The binder, an antibody Fv, covered a face of a bacterial HIT domain-containing protein where helix, strand and loops meet. The face mixes acidic side chains with small nonpolar patches, offering a partner both charge and grease. Structures and rankings alike were computed; the effects on binding described here are plausible, but they remain predictions.

Target sequence: MAIRDDCIFCKIANHQIESDYVYEDELVCAFRDMSPQAPTHVLVVPKSHHEDILDGVDEATLAALAHAVGEVARAEGIDKTGFRVITNTGDDAGQTVHHLHLHVLGGESLGEGLIARS

Starting antibody, the first parent: VH: EVKLVESGGGLVQPGGSLRLSCATSGFTFRDYKMAWVRQPPGKALEWLAFIRSGIPITTTDYSASVKGRFTISRDNSQSILYLQMNTLRAEDSATYYCARKDPTIGALDYWGQGTLVTVSA VL: QVLMTQTPLSLPVSLGDQASISCRSSQSLQYDDDNNFLEWYLQKPGQSPKLLIYKASNRASGVPDRFSGSGSGTDFTLKISRVEAEDLGVYYCFQSFYIPLTFGGGTKLEIK

Predicted starting complex, target first:
């Protein structure tokens, strides 16, 4: 399992930094964002370091990430009301942490717009 | 009102075992992260363990001083937190507190009264 | 492990004085501008610890406004603007950012 000492999400996923974990299995970890943008804002990450969705993510890990999203939605009570899943890659998408993470957002109306514009 | 009440402390010989309980009421226990913290007589507080209420698995973490010897667990149906203490040593003599971590403020907002454990021949 | 160093170890005061307690961590406790995972607890004689301050600067419910926390990163301060008799006891800082979670060694606030 590839773990980076300079990656905060590697540290969270491997219990080096304390977090509010919502789901965890052998491949993936889900924890609450500390600056949430919605009533539910959970980050789902692989335990192995991958910079983004392009960085050689194997099929088992992708399936585990998708499964974790479903478990998070049920645990948060947003499975019936609805939720949005977002992953950001690169500067144009505003990626600041270079460890693949899926945002699970819900608990309020998010609207149909996919891009926040003024 | 939120209440936490520890029990199960007492006198035990080195190498022995004890199981501490923390009975809780006044909140939805299964939604809260819970901790054990100890304090040897006249000494500083020491965090021992956390137990989370994650799904599908409840995750735990331990201080190095107790990892492998102590096991934190919870019974969400009875709203009870446990600490199984094995291979006890003289330096484990302390008052043991259970505490609740509030998910909004992220801190240990309610503590029990403590239960005394004395490890002595 | 993150080492938490409190100074002073003992702080004698007169009632009505301002008191200031320092806590320094061996690693940064700052997640972002608004989140420093440093807490302050008071343990009065014969009692369980009680939360005073969370996330470095936020007063817990029921804590008088004479208590204030400040600092970020590695350096944190608890101030009591006017010490009252009920404020006497041992103050602990606590970092809740890195596992294992660690307390400072305590600062005993006592009457001169």
């Amino acid at each position: 399992m590839a773990i980076r000492d300079d990656c905060i999400f590697c540290k969270i996923a491997n219990h080096q930094i304390e977090s509010d974990y919502v789901y965890e299995d052998e491949l993936v970890c889900a924890f609450r964002d500390m600056s949430p943008q919605a009533p539910t804002h959970v980050l789902v990450v692989p335990k192995s370091h991958h910079e983004d969705i392009l960085d050689g993510v194997d099929e088992a890990t992708l399936a585990a990430l998708a499964h974790a999203v479903g478990e998070v939605a049920r645990a948060e009570g947003i499975d019936k009301t609805g939720f949005r899943v977002i992953t950001n890659t690169g500067d144009d998408a505003g990626q600041t942490v270079h460890h693949l993470h899926l945002h699970v957002l819900g608990g309020e109306s998010l609207g149909e717009g996919l891009i926040a514009r003024s | 009102e939120v209440k936490l009440v520890e029990s199960g402390g007492g006198l035990v010989q080195p190498g022995g075992s004890l199981r501490l309980s923390c009975a809780t009421s006044g909140f939805t226990f299964r939604d809260y992260k819970m901790a054990w913290v100890r304090q040897p007589p006249g000494k500083a507080l020491e965090w021992l363990a956390f137990i989370r209420s994650g799904i599908p698995i409840t995750t735990t973490d331990y201080s190095a001083s107790v990892k492998g010897r102590f096991t934190i667990s919870r019974d969400n149906s009875q709203s009870i937190l446990y600490l199984q203490m094995n291979t006890l040593r003289a330096e484990d003599s302390a008052t043991y507190y259970c505490a609740r971590k509030d998910p909004t403020i992220g801190a240990l907002d309610y503590w029990g009264q403590g239960t005394l454990v004395t490890v002595s021949a | 492990q993150v080492l938490m160093t409190q100074t002073p170890l003992s702080l004698p005061v007169s009632l009505g004085d301002q008191a200031s307690i320092s806590c320094r961590s061996s690693q940064s406790l700052q997640y972002d501008d608004d989140n420093n995972f440093l807490e302050w607890y008071l343990q009065k004689p014969g009692q369980s610890p009680k939360l005073l301050i969370y996330k470095a600067s936020n007063r817990a419910s029921g804590v008088p406004d004479r208590f204030s926390g400040s600092g970020s990163g590695t350096d944190f301060t608890l101030k009591i603007s006017r010490v009252e008799a009920e404020d006497l006891g041992v103050y602990y800082c606590f970092q809740s950012f890195y596992i294992p979670l660690t307390f400072g060694g305590g600062t005993k606030l006592e009457i001169k």

Residues are numbered sequentially along each chain. The heavy chain lay over target Glu18, Asp20 and the stretch from Tyr21 to Glu24. Its Lys33, Arg52 and Lys101 formed salt bridges with Glu18, and Lys33 also reached Asp20. The light chain covered the nonpolar side: Tyr31 met target Ile8 and Met34, Phe37 met Met34, and Phe97, Tyr98 and Ile99 packed against Ile17.

### Mutant 1

Heavy-chain Lys33Asn was combined with light-chain Asn35Trp and Ser96Glu, and the mutant ranked far worse than the parent. In CDR-H1, Lys33 had bridged target Glu18 and Asp20 and hydrogen-bonded to the backbone of Ser19; Asn33 kept only a faint contact with Glu18. Light-chain Trp35 gained packing on Met34 and a hydrogen bond to Ser35, while position 96 stayed marginal. Loss of the positive charge beside two acids probably contributed, though the mutations were not separated.

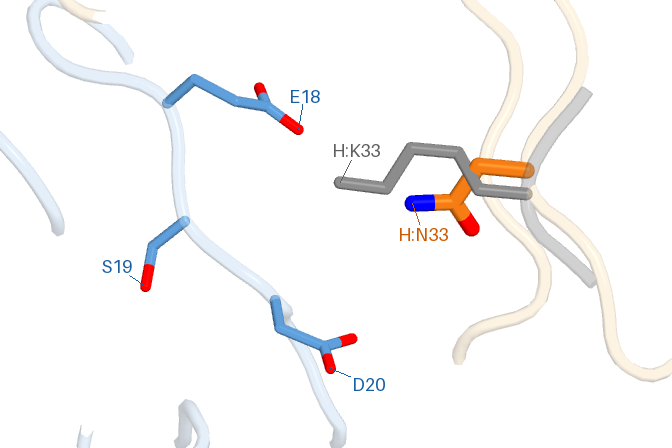
Heavy-chain Lys33Asn, with the old side chain in gray, the new one in orange and target Glu18, Ser19 and Asp20 in blue. Dashes in these pictures mark polar contacts in a single prediction; the discussion ignores those that don't recur across predictions.

### Mutant 2

Light-chain Phe97Thr, Tyr98Ser and Ile99Ser together replaced the nonpolar run of CDR-L3. Predicted affinity fell by a large margin. The parent residues had packed on target Ile17, with Ile99 also touching His15 and Glu18, and the backbones of 97 and 99 had bonded to those of Glu18 and Gln16. None of the three replacements was placed reliably in the model. Small polar side chains probably offered too little nonpolar surface for Ile17.

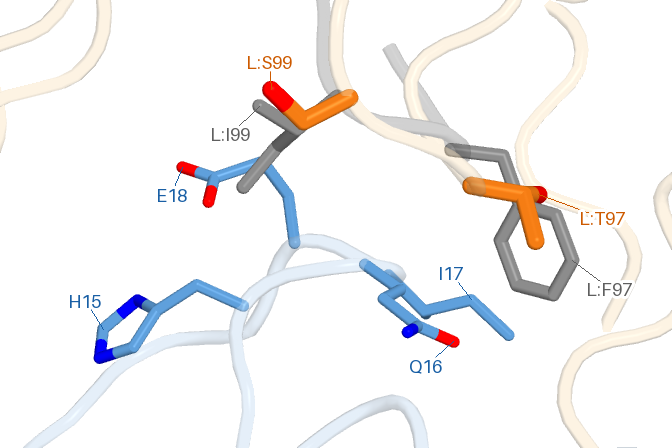
Light-chain Ile99Ser and Phe97Thr near target His15, Gln16, Ile17 and Glu18.

### Mutant 3

With light-chain Tyr31Thr and Phe97Pro, the mutant ranked worse than the parent. Thr31, in CDR-L1, still packed on target Met34 but lost Ile8. Pro97 kept the backbone hydrogen bond with Glu18 yet no longer packed on Ile17, and the unchanged Phe37 lost Met34. The likely cause was reduced nonpolar contact, shared between the two mutations.

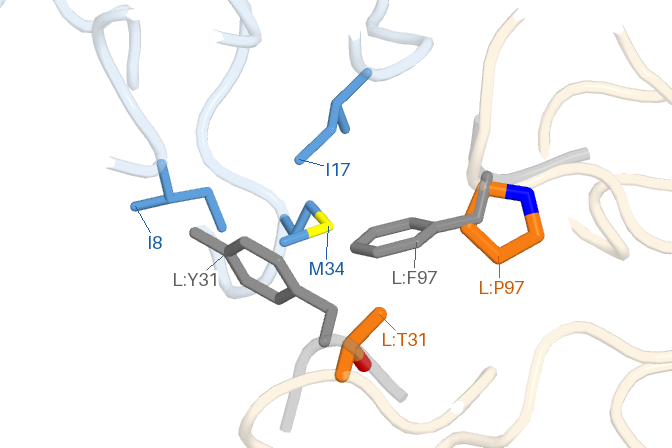
Light-chain Phe97Pro and Tyr31Thr near target Ile8, Ile17 and Met34.

### Mutant 4

Heavy-chain Gly54Asn and Thr59Asn joined light-chain Phe97Leu, and predicted affinity was essentially unchanged, so the parent stayed. Leu97 preserved both the packing on target Ile17 and the backbone bond with Glu18, presumably because it is also nonpolar. In CDR-H2, Asn54 found no stable partner and Asn59 lost Glu24. Neighboring heavy-chain residues shifted: Ile55 gained Tyr21, Ile57 gained Asp25 and Thr58 gained His15, while Asp61 lost its packing on His15.

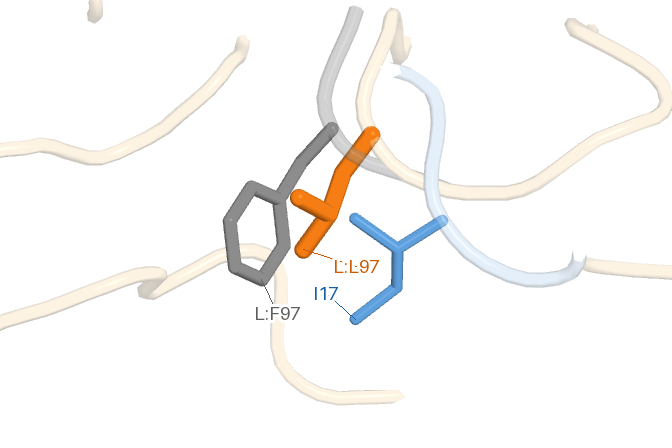
Light-chain Phe97Leu against target Ile17.

### Mutant 5

Heavy-chain Lys101Arg and light-chain Ile99Ala were made together; the mutant ranked worse. Arg101, in CDR-H3, kept a positive charge but exchanged the salt bridge with target Glu18 for one with Asp20. Ala99 lost the packing on His15, Ile17 and Glu18 and the backbone bond with Gln16. Heavy-chain Asp61 also let go of His15. The smaller side chain at 99 probably hurt, but the arginine cannot be cleared.

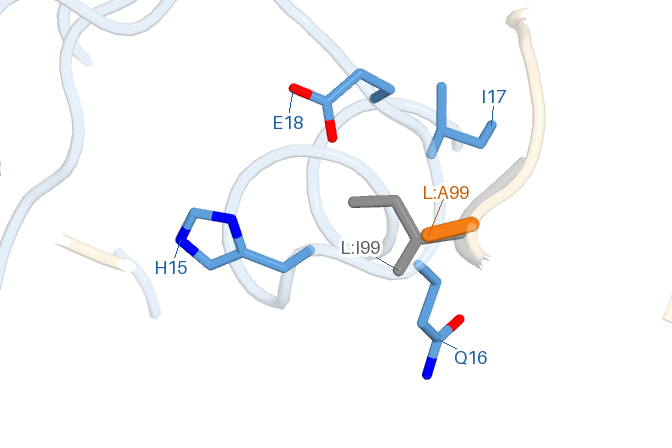
Light-chain Ile99Ala near target His15, Gln16, Ile17 and Glu18.

### Mutant 6

The mutations were heavy-chain Phe50His with light-chain Ser96Arg and Tyr98Asn, and predicted affinity fell far below the parent's. His50 replaced packing on target Glu18 with a hydrogen bond to it. Arg96 gained nothing firm. Asn98 kept only slight contact with Gln16 and Ile17, where Tyr98 had packed on Ile17. A polar side chain probably suited that nonpolar neighbor less well, although all three mutations may have mattered.

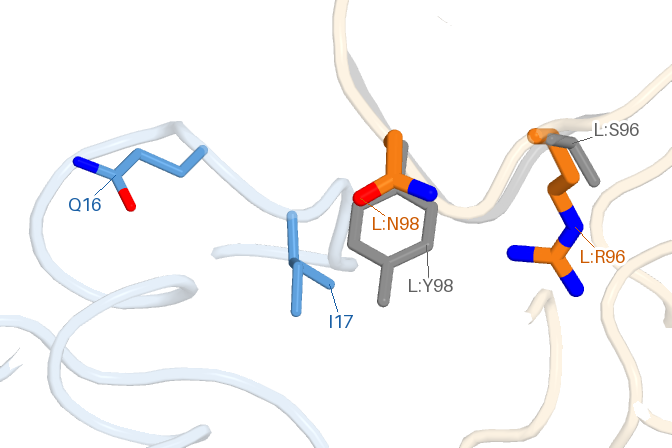
Light-chain Tyr98Asn and Ser96Arg near target Gln16 and Ile17.

### Mutant 7

Light-chain Phe37Trp, Ser96Leu and Ile99Gln gave a mutant that ranked worse than the parent. Trp37 still packed on target Met34, and Leu96 made no more of Glu18 than serine had. Gln99 kept the backbone bond with Gln16 and added a hydrogen bond to Glu18, but its packing on His15, Ile17 and Glu18 disappeared. The new polar contact apparently did not repay that loss; the vanished salt bridge from heavy-chain Lys101 to Glu18 may also have counted.

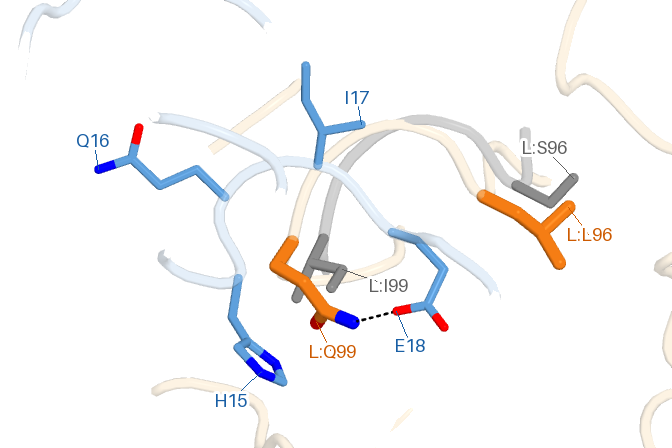
Light-chain Ile99Gln and Ser96Leu near target His15, Gln16, Ile17 and Glu18.

### Mutant 8

Heavy-chain Gly54Met and Thr104Asn were paired with light-chain Phe37Leu. Predicted affinity rose, and all three mutations passed into a new parent. Gly54 had scarcely met the target, whereas Met54 packed along Tyr21, Val22, Tyr23 and Glu24. Leu37 kept Met34, and residue 104 had no steady contact before or after. The long nonpolar side chain at 54 is the likeliest contributor, since glycine has no side chain to offer. The gain came despite loss of the Lys101 salt bridge with Glu18.

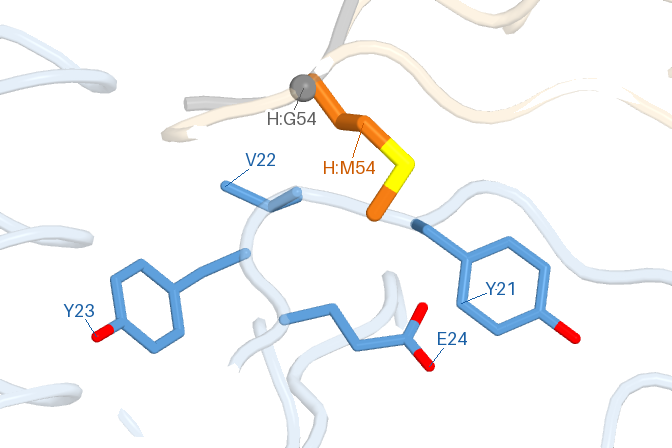
Heavy-chain Gly54Met along target Tyr21, Val22, Tyr23 and Glu24.

### Mutant 9

Heavy-chain Lys33Leu and Ser53Tyr were tried with light-chain Ile99Lys, and the mutant ranked worse than its parent. Leu33 lost the salt bridges with target Glu18 and Asp20, and Tyr53 settled on nothing. Lys99 gained a salt bridge with Glu18 and kept the backbone bond with Gln16, but lost His15. Heavy-chain Lys101 newly bridged Asp20. Even so, the new salt bridges did not compensate, perhaps because Leu33 cannot pair with acids.

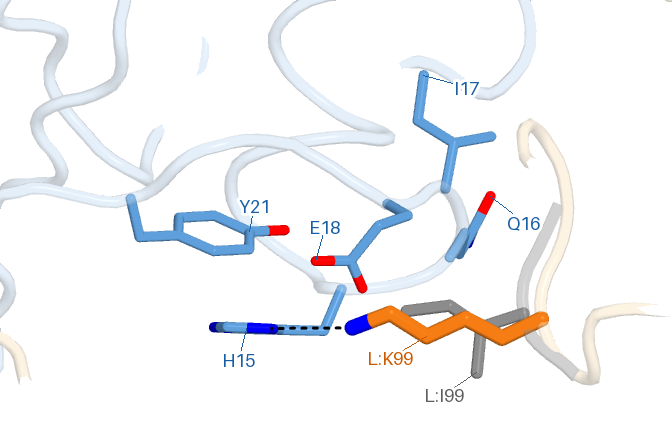
Light-chain Ile99Lys near target His15, Gln16, Ile17, Glu18 and Tyr21.

### Mutant 10

This mutant carried heavy-chain Arg52His and Ile55His with light-chain Phe97Met. It ranked better and became the parent, all three mutations included. His52 kept its packing on target Tyr21 but gave up the salt bridge with Glu18, which Lys101 now made. His55 lost most of what Ile55 had held, including backbone bonds with Val22 and Glu24. Met97, still nonpolar, retained Ile17 and the backbone bond with Glu18. These contacts do not clearly explain the gain.

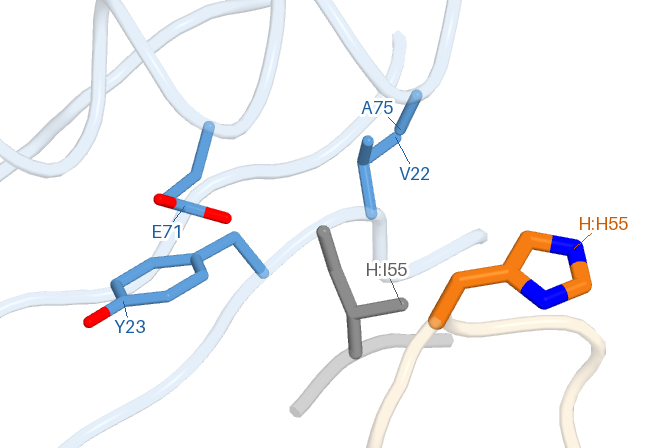
Heavy-chain Ile55His near target Val22, Tyr23, Glu71 and Ala75.

### Mutant 11

Light-chain Tyr31His, Ser96Phe and Tyr98Asn sent predicted affinity far below the parent's. His31 held target Ile8 and Met34 but lost Ile12. Phe96 remained at the margin near Glu18, and Asn98 again replaced packing on Ile17 with slight contact. Ile99 also lost His15. Weaker nonpolar contact is a reasonable explanation, with the share of each mutation unknown.

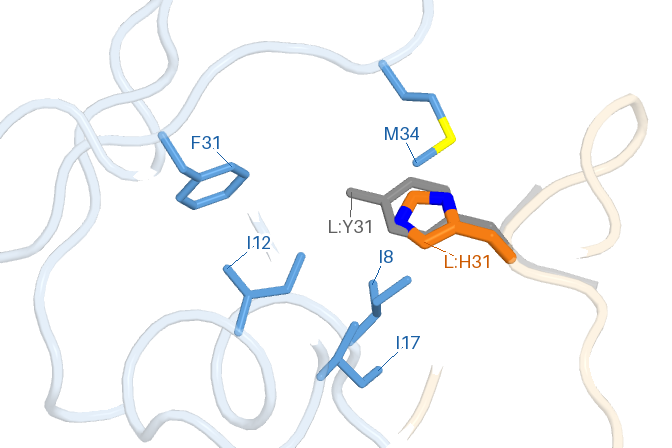
Light-chain Tyr31His near target Ile8, Ile12, Ile17, Phe31 and Met34.

### Mutant 12

Heavy-chain Phe50Val and His52Tyr were introduced together; the mutant ranked better and became the parent with both changes. Val50 merely grazed target Glu18, where Phe50 had packed. Tyr52 packed on Glu18 as well as Tyr21, and Asp61 regained packing on His15. The larger aromatic side chain at 52 may have made up for the smaller one at 50, but the pair was never split.

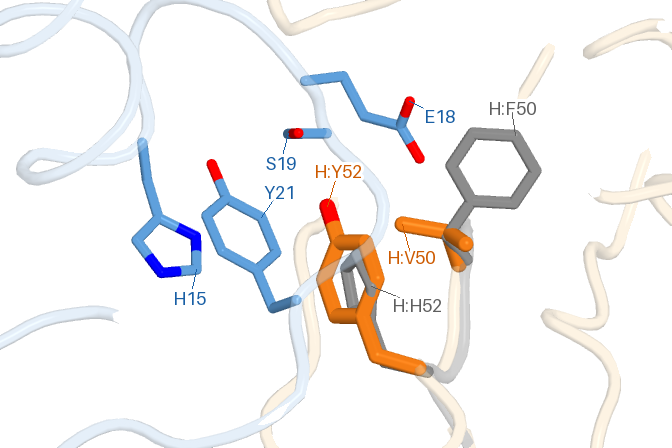
Heavy-chain His52Tyr and Phe50Val near target His15, Glu18, Ser19 and Tyr21.

### Mutant 13

With heavy-chain Tyr52Glu, Pro56Val and Pro103Leu, the mutant ranked far worse than the parent. Glu52 hydrogen-bonded to the backbone of target Tyr21, but it sat close to Glu18 and Asp20, and like charges repel. Met54 also lost Tyr21, Val22 and Tyr23. Val56 and Leu103 made only slight contacts. The misplaced negative charge is the most probable reason.

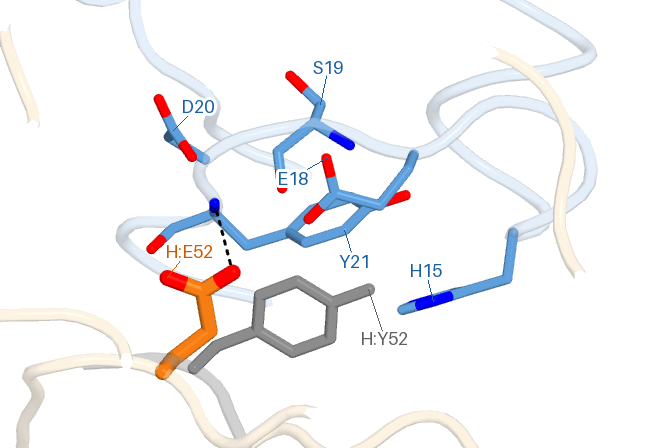
Heavy-chain Tyr52Glu near target His15, Glu18, Ser19, Asp20 and Tyr21.

### Mutant 14

Heavy-chain Tyr52Trp, Ser53Tyr and Pro103Lys lowered predicted affinity, and the parent was retained. Trp52 packed on target Asp20 and hydrogen-bonded to the backbone of Tyr21, but lost the packing on Glu18 and Tyr21. Tyr53 and Lys103 had no steady partner. Met54 moved away from Tyr21, Tyr23 and Glu24 toward Ala75. The bulkier tryptophan may have disturbed this arrangement, though the other mutations could have contributed.

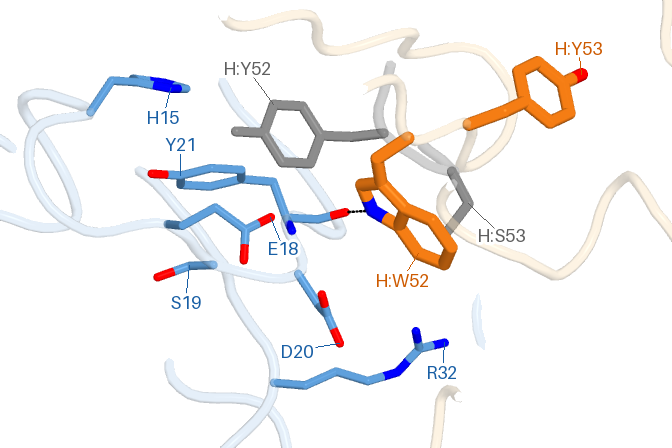
Heavy-chain Tyr52Trp and Ser53Tyr near target His15, Glu18, Ser19, Asp20, Tyr21 and Arg32.

### What the target favors

The best design was the parent left after mutant 12, which ranked far better than the starting antibody. It carried heavy-chain Phe50Val, Arg52Tyr, Gly54Met, Ile55His and Thr104Asn, and light-chain Phe37Leu and Phe97Met.

Final design: VH: EVKLVESGGGLVQPGGSLRLSCATSGFTFRDYKMAWVRQPPGKALEWLAVIYSMHPITTTDYSASVKGRFTISRDNSQSILYLQMNTLRAEDSATYYCARKDPNIGALDYWGQGTLVTVSA VL: QVLMTQTPLSLPVSLGDQASISCRSSQSLQYDDDNNLLEWYLQKPGQSPKLLIYKASNRASGVPDRFSGSGSGTDFTLKISRVEAEDLGVYYCFQSMYIPLTFGGGTKLEIK

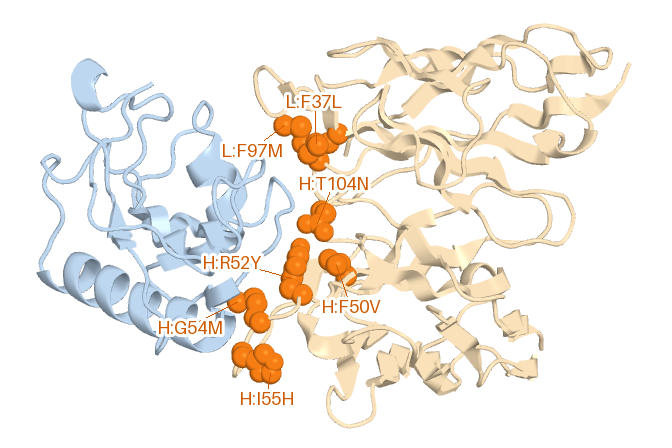
The whole final complex, with the target in pale blue, the binder in pale orange and the side chains changed from the start as orange spheres.

The predictions favor positive charge opposite target Glu18 and Asp20. Heavy-chain Lys33 served there throughout, and both of its uncharged replacements appeared in mutants that ranked worse. Lys101 seems useful but less certain, since one improvement came while its salt bridge was absent. Negative charge at heavy-chain 52 is best avoided; tyrosine was the best choice found there. At 54, methionine suited the stretch from Tyr21 to Glu24, whereas asparagine brought no gain.

On the light chain, the predictions favor nonpolar contact with Ile17 and Met34. Position 97 accepted phenylalanine, leucine or methionine, but threonine and proline came with losses. Tyr31, Tyr98 and Ile99 are best kept: every substitution tried at them fell in a mutant that ranked worse, even when position 99 gained a polar or charged contact with Glu18. Most mutations were tested in company, so these preferences are better grounded as a pattern than as the effect of any single residue.